# Designing a minibinder against a Bacteroidota 3-oxoacyl-ACP synthase

The starting design is an 83-residue minibinder built largely from β-strands, and the calculation finds no reliable way to seat it on its target, a 3-oxoacyl-ACP synthase from Bacteroidota. All structures and outcomes here come from computation, and none was measured in an experiment.

Target sequence: MSAITRYCRIYNRTLYNQGKPVFTQTEGTLDDFLDAALQAMSIPYPKFYKMDRASKLGFLGAEMLVKDAPLLPRYAPEQVALVLANAHASLDTDIRYYESTKTLASPALFVYTLANIVAGEICIRQGIKGENAFFVTPAFDPVLLHTYVELVMATDKTQACLAGWVDVLGEQHDVFLYLLEKQQPAGTPEHTAEQLRKLYQ

Starting binder sequence: GIRMRLGPMMARYGNYKIVARAQKDDGEYELNVAVLNEDDFDLLAFEEVQLDVDDDDDEVEVDLSFQLGDDTLDVPIYIDLNN

Folding the sequences together gives this model.
Amino acid sequence: MSAITRYCRIYNRTLYNQGKPVFTQTEGTLDDFLDAALQAMSIPYPKFYKMDRASKLGFLGAEMLVKDAPLLPRYAPEQVALVLANAHASLDTDIRYYESTKTLASPALFVYTLANIVAGEICIRQGIKGENAFFVTPAFDPVLLHTYVELVMATDKTQACLAGWVDVLGEQHDVFLYLLEKQQPAGTPEHTAEQLRKLYQ
Amino acid sequence: GIRMRLGPMMARYGNYKIVARAQKDDGEYELNVAVLNEDDFDLLAFEEVQLDVDDDDDEVEVDLSFQLGDDTLDVPIYIDLNN
């Protein structure tokens, strides 16, 4: 029996933790917002500045989920799964990479021209080594997420799953991440597509 | 070796992550390959290769070799052109 113990949103230049806004910066670019958000969260992670925008968004979302209760050592690395989806795959970074090829192709940007590189960056930061998956769908799909995450959680080894949506194109961004755990406090939301839809809104 | 289609891929190979993309651009086929440290995704090597493809080829093989400190990583890549 698993429950949603944490959730977060990032949209409209605002970080939301458990439904409450915790940081907003509407002036400047999305890149400015992402760097300011890292500083506001006081995370000393120099590699963040080398990430593409999708990876930065996913990283910040995952950090919000684990801020008060890190996944390790609560779980062994192989007991935590990661399931992500978005609509634009790596298109935001693909555009930037293509522009760089007009002068000299950027190997640093090339690395981020994969839809699931954001999953890799989260796994590295959080120490996650369990099952992972990435889906590209036209829009946030709570039925798909519910179904697939339940299949992953049905295995004996998986005790927790970090899951959700990480999407970006240009200045448009939309993140919804949640933490699902087999060990749950009383009163936490049940994992259903309907509940995901409600928390996403 | 690594088997891939046209388009992007990521795979573990040896103690590394390989990020590759094979595509046709301006009538030519090219392959871009990045070798990453598996533990932190640091970029260790990058190579861009123009592929020698004949009209009848269903597949092309590229043998890449990367010097990574004291390690030498040989990466044969087979690319299926029939997507």
């Amino acid at each position: 029996m698993s429950a949603i113990t944490r959730y977060c949103r990032i949209y409209n230049r605002t970080l939301y933790n458990q439904g409450k806004p915790v940081f907003t910066q509407t002036e400047g670019t999305l890149d400015d917002f992402l760097d300011a958000a890292l500083q506001a969260m006081s995370i000393p992670y120099p590699k963040f500045y080398k990430m593409d925008r999708a990876s930065k968004l996913g990283f910040l979302g995952a950090e919000m989920l684990v801020k008060d209760a890190p996944l390790l050592p609560r779980y062994a690395p192989e007991q935590v799964a990661l399931v992500l989806a978005n609509a634009h795959a790596s298109l935001d970074t693909d555009i930037r990479y293509y522009e760089s090829t007009k002068t000299l192709a950027s190997p640093a940007l090339f690395v981020y021209t994969l839809a699931n590189i954001v999953a890799g960056e989260i796994c590295i930061r959080q120490g996650i080594k369990g099952e992972n998956a990435f889906f590209v769908t036209p829009a946030f799909d709570p039925v798909l997420l519910h179904t697939y995450v339940e299949l992953v959680m049905a295995t004996d080894k998986t005790q927790a799953c970090l899951a959700g949506w990480v999407d970006v194109l240009g200045e448009q961004h939309d993140v919804f991440l949640y933490l699902l755990e087999k060990q749950q406090p009383a009163g936490t939301p049940e994992h259903t597509a309907e509940q995901l839809r409600k928390l996403y809104q | 070796g690594i088997r891939m289609r046209l388009g992007p891929m990521m795979a573990r190979y040896g103690n590394y992550k390989i990020v590759a993309r094979a595509q046709k651009d301006d009538g030519e086929y090219e392959l871009n390959v990045a070798v990453l440290n598996e533990d932190d995704f640091d970029l260790l090597a990058f190579e861009e290769v123009q592929l020698d493809v004949d009209d009848d080829d269903d597949e092309v093989e590229v043998d890449l070799s990367f010097q990574l400190g004291d390690d030498t990583l040989d990466v044969p890549i087979y690319i299926d052109l029939n997507n």

Each round mutates the running best, initially the starting design, and compares the variant with it.

## Strands 3 and 4

What happens when round 1 changes A to I at position 20 and L to F at position 36? These binder residues lie on strands 3 and 4, and without a settled pose neither has known contacts. The pair is disfavored by the calculation and is dropped. The variant has no dependable pose either, so the contacts offer no explanation.

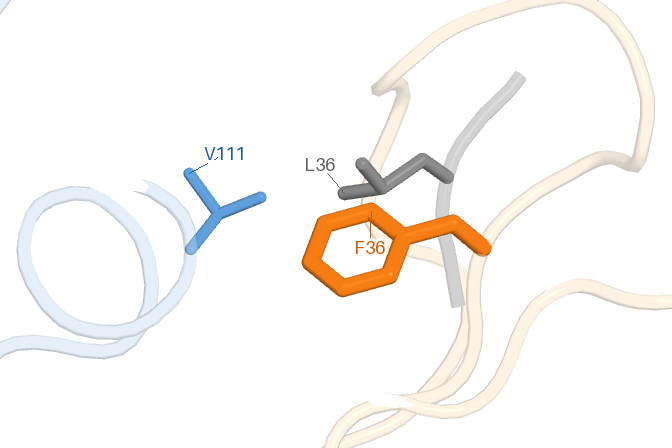
L to F at binder position 36, near the target's V111, with the old side chain in gray, the new one in orange and target residues in blue. In every panel, a dashed line is a polar contact in that particular model; some don't hold up in repeat predictions, and the text doesn't count them.

How does the design respond in round 2 to N to H at position 32 and L to Y at position 36? Both sit on strand 4, again with no contacts to go on. Predicted binding is improved, and this becomes the running best. The binder now has a defined pose, in which its H32 hydrogen-bonds to the target's Y97 and packs against Y97 and F110. Its Y36 rests on the target's V111 and hydrogen-bonds to that residue's backbone. Rings bearing polar groups can both cover a greasy surface and form directional bonds, which may help fix the pose, though neither mutation can be credited alone.

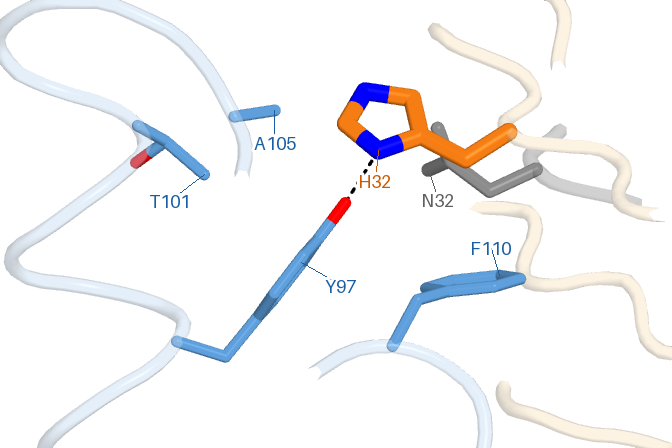
N to H at binder position 32, with the target's Y97, T101, A105 and F110.

Round 3 changes A to L at position 20 and R to I at position 21; what follows? On strand 3, the binder's A20 only grazes the target's F110, while its R21 lies against F110 and hydrogen-bonds to the target's T113, including its backbone. The variant is predicted to bind far more weakly and is discarded. It no longer has a reliable pose. Isoleucine cannot make arginine's side-chain hydrogen bonds, which is a plausible cause, but the bulkier leucine could also contribute.

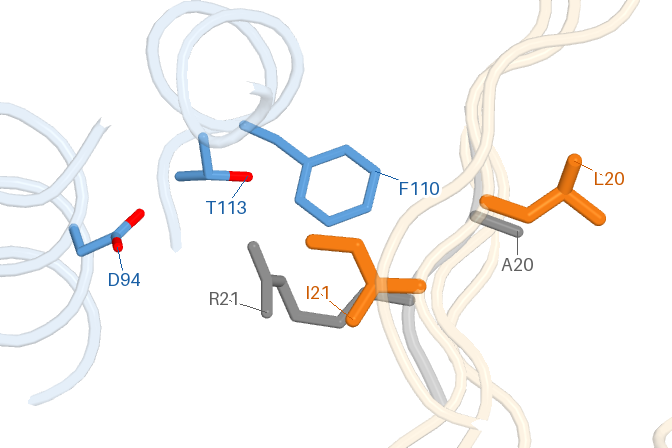
R to I at binder position 21 and A to L at position 20, with the target's D94, F110 and T113.

What does D to Y at position 25 do in round 4? The binder's D25, further along strand 3, just brushes the target's Y98. Predicted binding is essentially unchanged, so the running best stays. The tyrosine finds no lasting contact with the target, which probably explains why its extra surface adds nothing here.

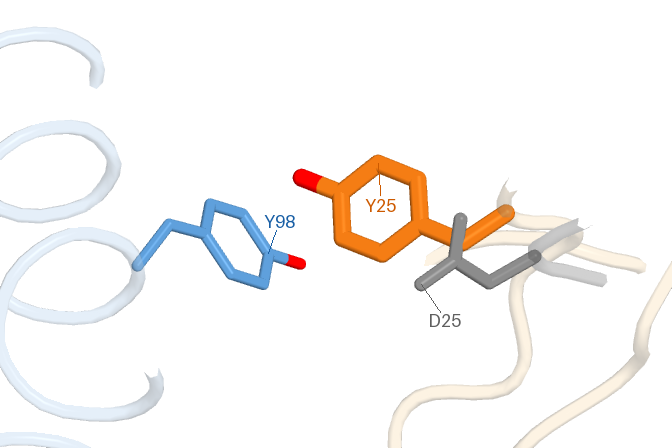
D to Y at binder position 25, with the target's Y98.

How does V to Q at position 19 fare in round 5? The binder's V19, also on strand 3, sits against the target's F110 and L114. This mutation is expected to enhance affinity and is carried forward. Q19 keeps both contacts, reaches the target's V111, and hydrogen-bonds to the target's T113 and the backbone of F110. Elsewhere, the binder's R21 gains a salt bridge with the target's D94, while its M10 loses touch with the target's I117. Glutamine likely suits this spot because its carbon chain can pack while its amide meets polar groups that valine cannot bond with.

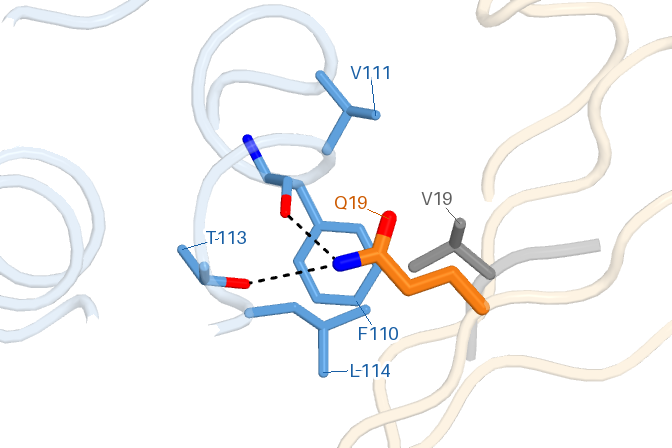
V to Q at binder position 19, with the target's F110, V111, T113 and L114.

## The loop after strand 4 and the nearby strands

What comes of round 6, with D to N at position 40 and F to D at position 41? In this binder loop, D40 forms a salt bridge with the target's K47, and F41 packs against the target's V111, I117, G120, E121 and I124. Predicted binding is sharply reduced, and the pair is rejected. The model can no longer place the binder with confidence. An aspartate is probably a poor fit for a mostly hydrophobic patch that also holds a glutamate, although the lost charge at position 40 may share the blame.

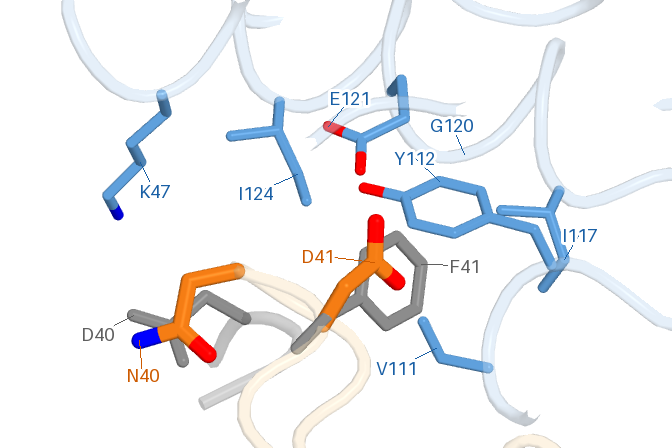
F to D at binder position 41 and D to N at position 40, laid onto the earlier design's pose, with the target's K47, V111, Y112, I117, G120, E121 and I124.

In round 7, what is the effect of A to K at position 34 and F to M at position 41? The binder's A34, on strand 4, touches the target's F110, and its F41 covers the patch just described. The calculation strongly disfavors the combination, which is set aside. Once more no trustworthy pose emerges. A long, charged lysine may not fit where alanine did, and flexible methionine may fill the patch less well than a flat ring, but the two effects cannot be separated.

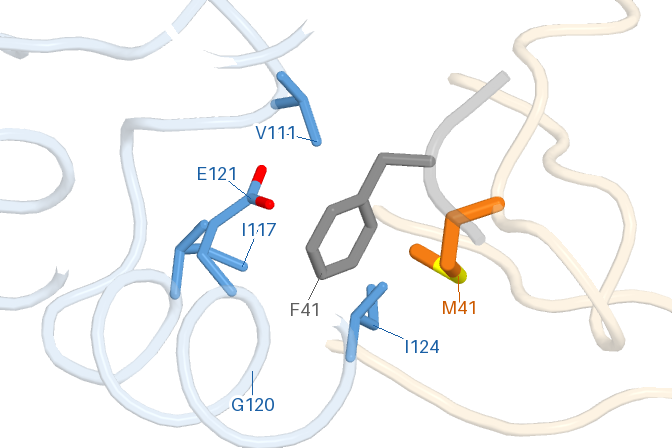
F to M at binder position 41, laid onto the earlier design's pose, with the target's V111, I117, G120, E121 and I124.

Where do Q to R at position 19 and R to E at position 21 take the design in round 8? The binder's Q19 contacts the target's F110, V111, T113 and L114, and its R21 contacts the target's D94, F110 and T113. Much weaker binding is predicted, so both original residues stay. The variant lacks a settled pose. Glutamate would put a negative charge near the target's D94, and arginine may be too long to reproduce glutamine's hydrogen bonds; either could be responsible.

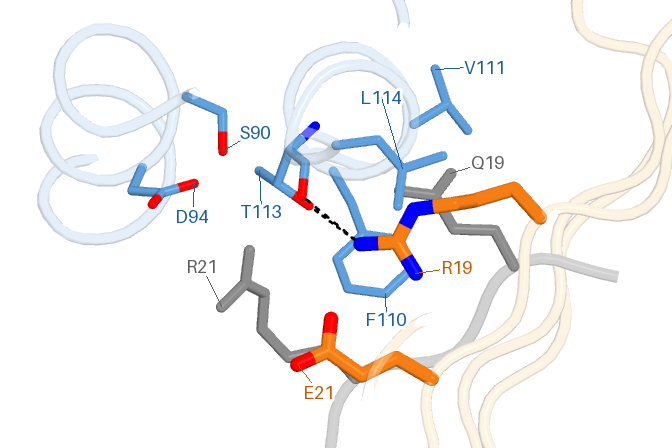
Q to R at binder position 19 and R to E at position 21, with the target's S90, D94, F110, V111, T113 and L114.

What happens when round 9 tries D to Y at position 25 on the present running best? As before, the binder's D25 makes only glancing contact with the target's Y98. The variant is predicted to bind more tightly and becomes the running best. Y25 now packs against the target's Y98, although the binder's D40 loses its salt bridge and its F41 slips off the target's I117 and G120. The only sequence difference from round 4 is the binder's Q19, which may position the strand so that the two tyrosines can meet.

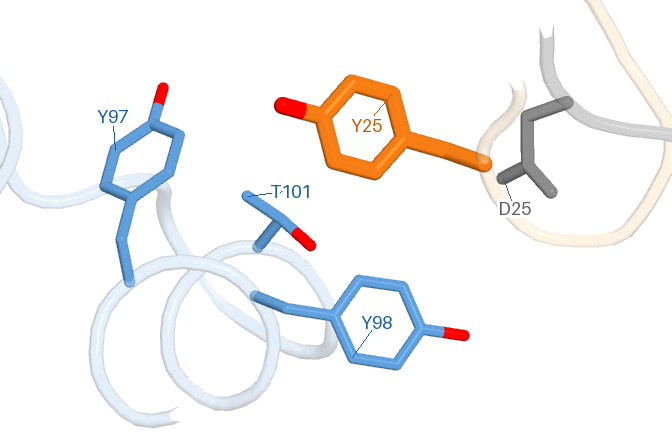
D to Y at binder position 25, with the target's Y97, Y98 and T101.

How does round 10 turn out, with L to V at position 43 and E to V at position 48? The binder's L43, in the loop, rests on the target's P107, and its E48, on strand 5, rests on the target's A105. The pair is expected to enhance affinity greatly, and both mutations are kept. V43 still touches the target's P107, while V48 hardly reaches A105. The new contacts appear elsewhere: the binder's Q19 adds a hydrogen bond to the backbone of the target's V111, and its F41 regains the target's I117 and G120. Shorter side chains may let the binder settle more snugly, but neither mutation is tested alone.

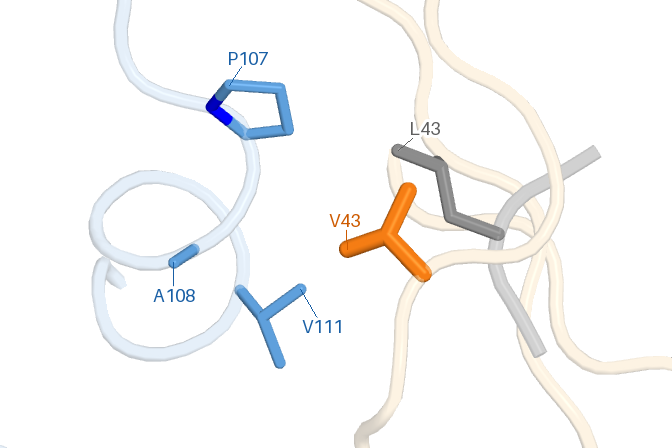
L to V at binder position 43, with the target's P107, A108 and V111.

## The chain ends and the strands between them

Does R to K at position 5 matter in round 11? The binder's R5, on strand 1, has no persistent contact with the target. Predicted binding is about the same, and the mutation is not kept. Lysine makes no steady contact either and carries the same charge, so the interface presumably sees little difference.

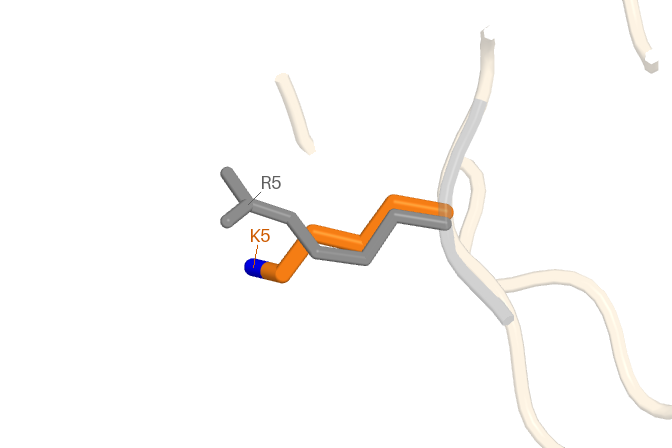
R to K at binder position 5, with no target residue close enough to draw.

What about N to R at position 82 in round 12? The binder's N82 lies in a loop at the C-terminus and holds no contact with the target. The calculation shows no real preference, so the running best stands. The arginine also stays clear of the target, and its charge probably has no partner within reach.

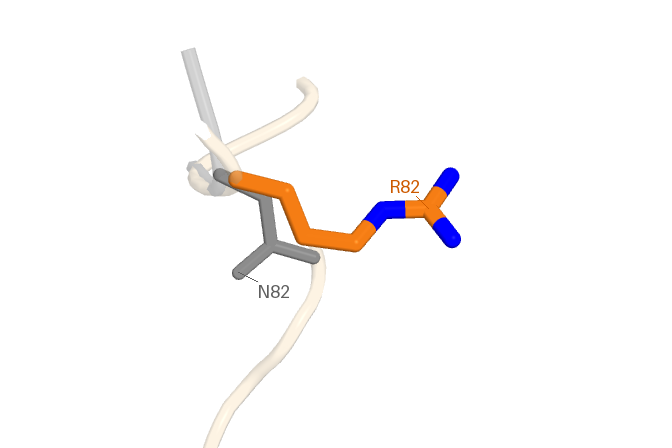
N to R at binder position 82, with no target residue close enough to draw.

What results from A to H at position 34 in round 13? The binder's A34 presses its methyl group against the target's F110. This single mutation is expected to reduce affinity severely and is rejected. H34 touches both F110 and V111 on the target, so the added contact does not translate into a better design. The likely reason is crowding or the burial of a polar group, either of which would also fit the result with lysine in round 7.

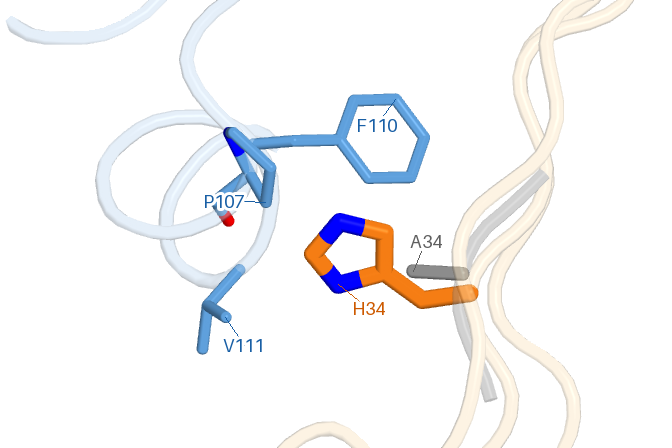
A to H at binder position 34, with the target's P107, F110 and V111.

How do Q to M at position 23 and D to T at position 63 perform in round 14? These binder residues, on strands 3 and 6, have no stable contact with the target. Predicted binding is reduced, and the pair is dropped. Neither new side chain engages the target, and the binder's F46 even gains a contact with the target's Y97. The contacts do not explain this result.

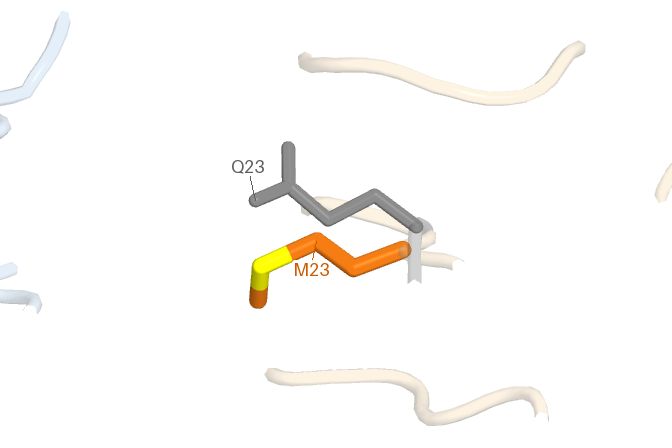
Q to M at binder position 23, with no target residue close enough to draw.

What does R to Y at position 21 do in round 15? The binder's R21 forms a salt bridge with the target's D94, packs against F110 and hydrogen-bonds to the backbone of T113. The mutation is disfavored by the calculation, so arginine stays. Y21 keeps the packing but loses both polar interactions. This suggests that packing alone is not enough here, in line with rounds 3 and 8.

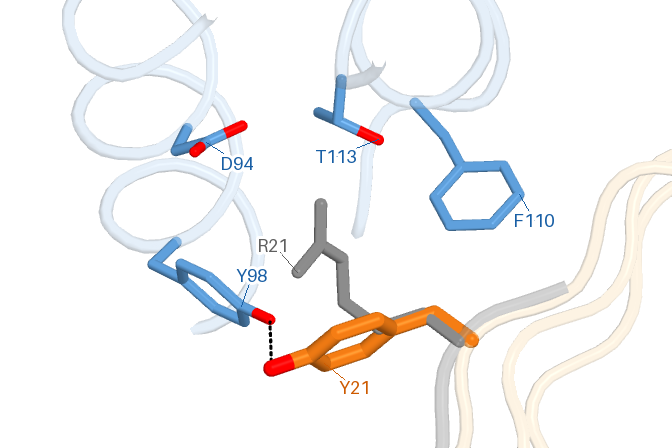
R to Y at binder position 21, with the target's D94, Y98, F110 and T113.

## The whole interface

The best design overall comes from round 10. It carries Q19, Y25, H32, Y36, V43 and V48, has a confidently modelled interface, and is predicted to bind far more tightly than the start.

Final binder sequence: GIRMRLGPMMARYGNYKIQARAQKYDGEYELHVAVYNEDDFDVLAFEVVQLDVDDDDDEVEVDLSFQLGDDTLDVPIYIDLNN

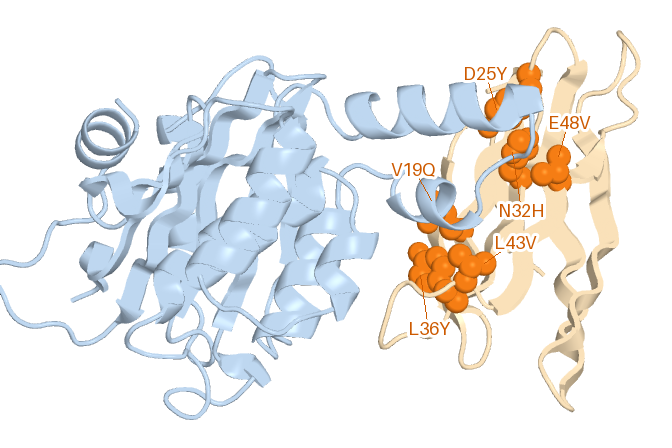
The final complex, with the target in pale blue, the binder in pale orange and side chains that differ from the start as orange spheres.

The predictions favor a binder that covers the target's hydrophobic surface around F110 and V111 while satisfying the polar groups beside it. On the binder, that means glutamine at 19 for packing and hydrogen bonds, arginine at 21 for the target's D94 and T113, and a small alanine at 34. Histidine at 32 and tyrosine at 36, favored as a pair, meet the target's Y97 and V111, and tyrosine at 25 meets Y98 and T101 once the binder has Q19. Phenylalanine at 41 covers the target's patch around I117 and I124, and valines at 43 and 48 are favored together.

Around this core in the model, the binder's P8 and M10 touch the target's L114, and its F46 lies against the target's A105, P107 and F110. Its D26 hydrogen-bonds to the target's Y98, and its D42 pairs with the target's K50.

The predictions argue against a bulky polar residue at binder position 34 and against replacing R21. They also caution against replacing F41, though that evidence comes only from paired mutations.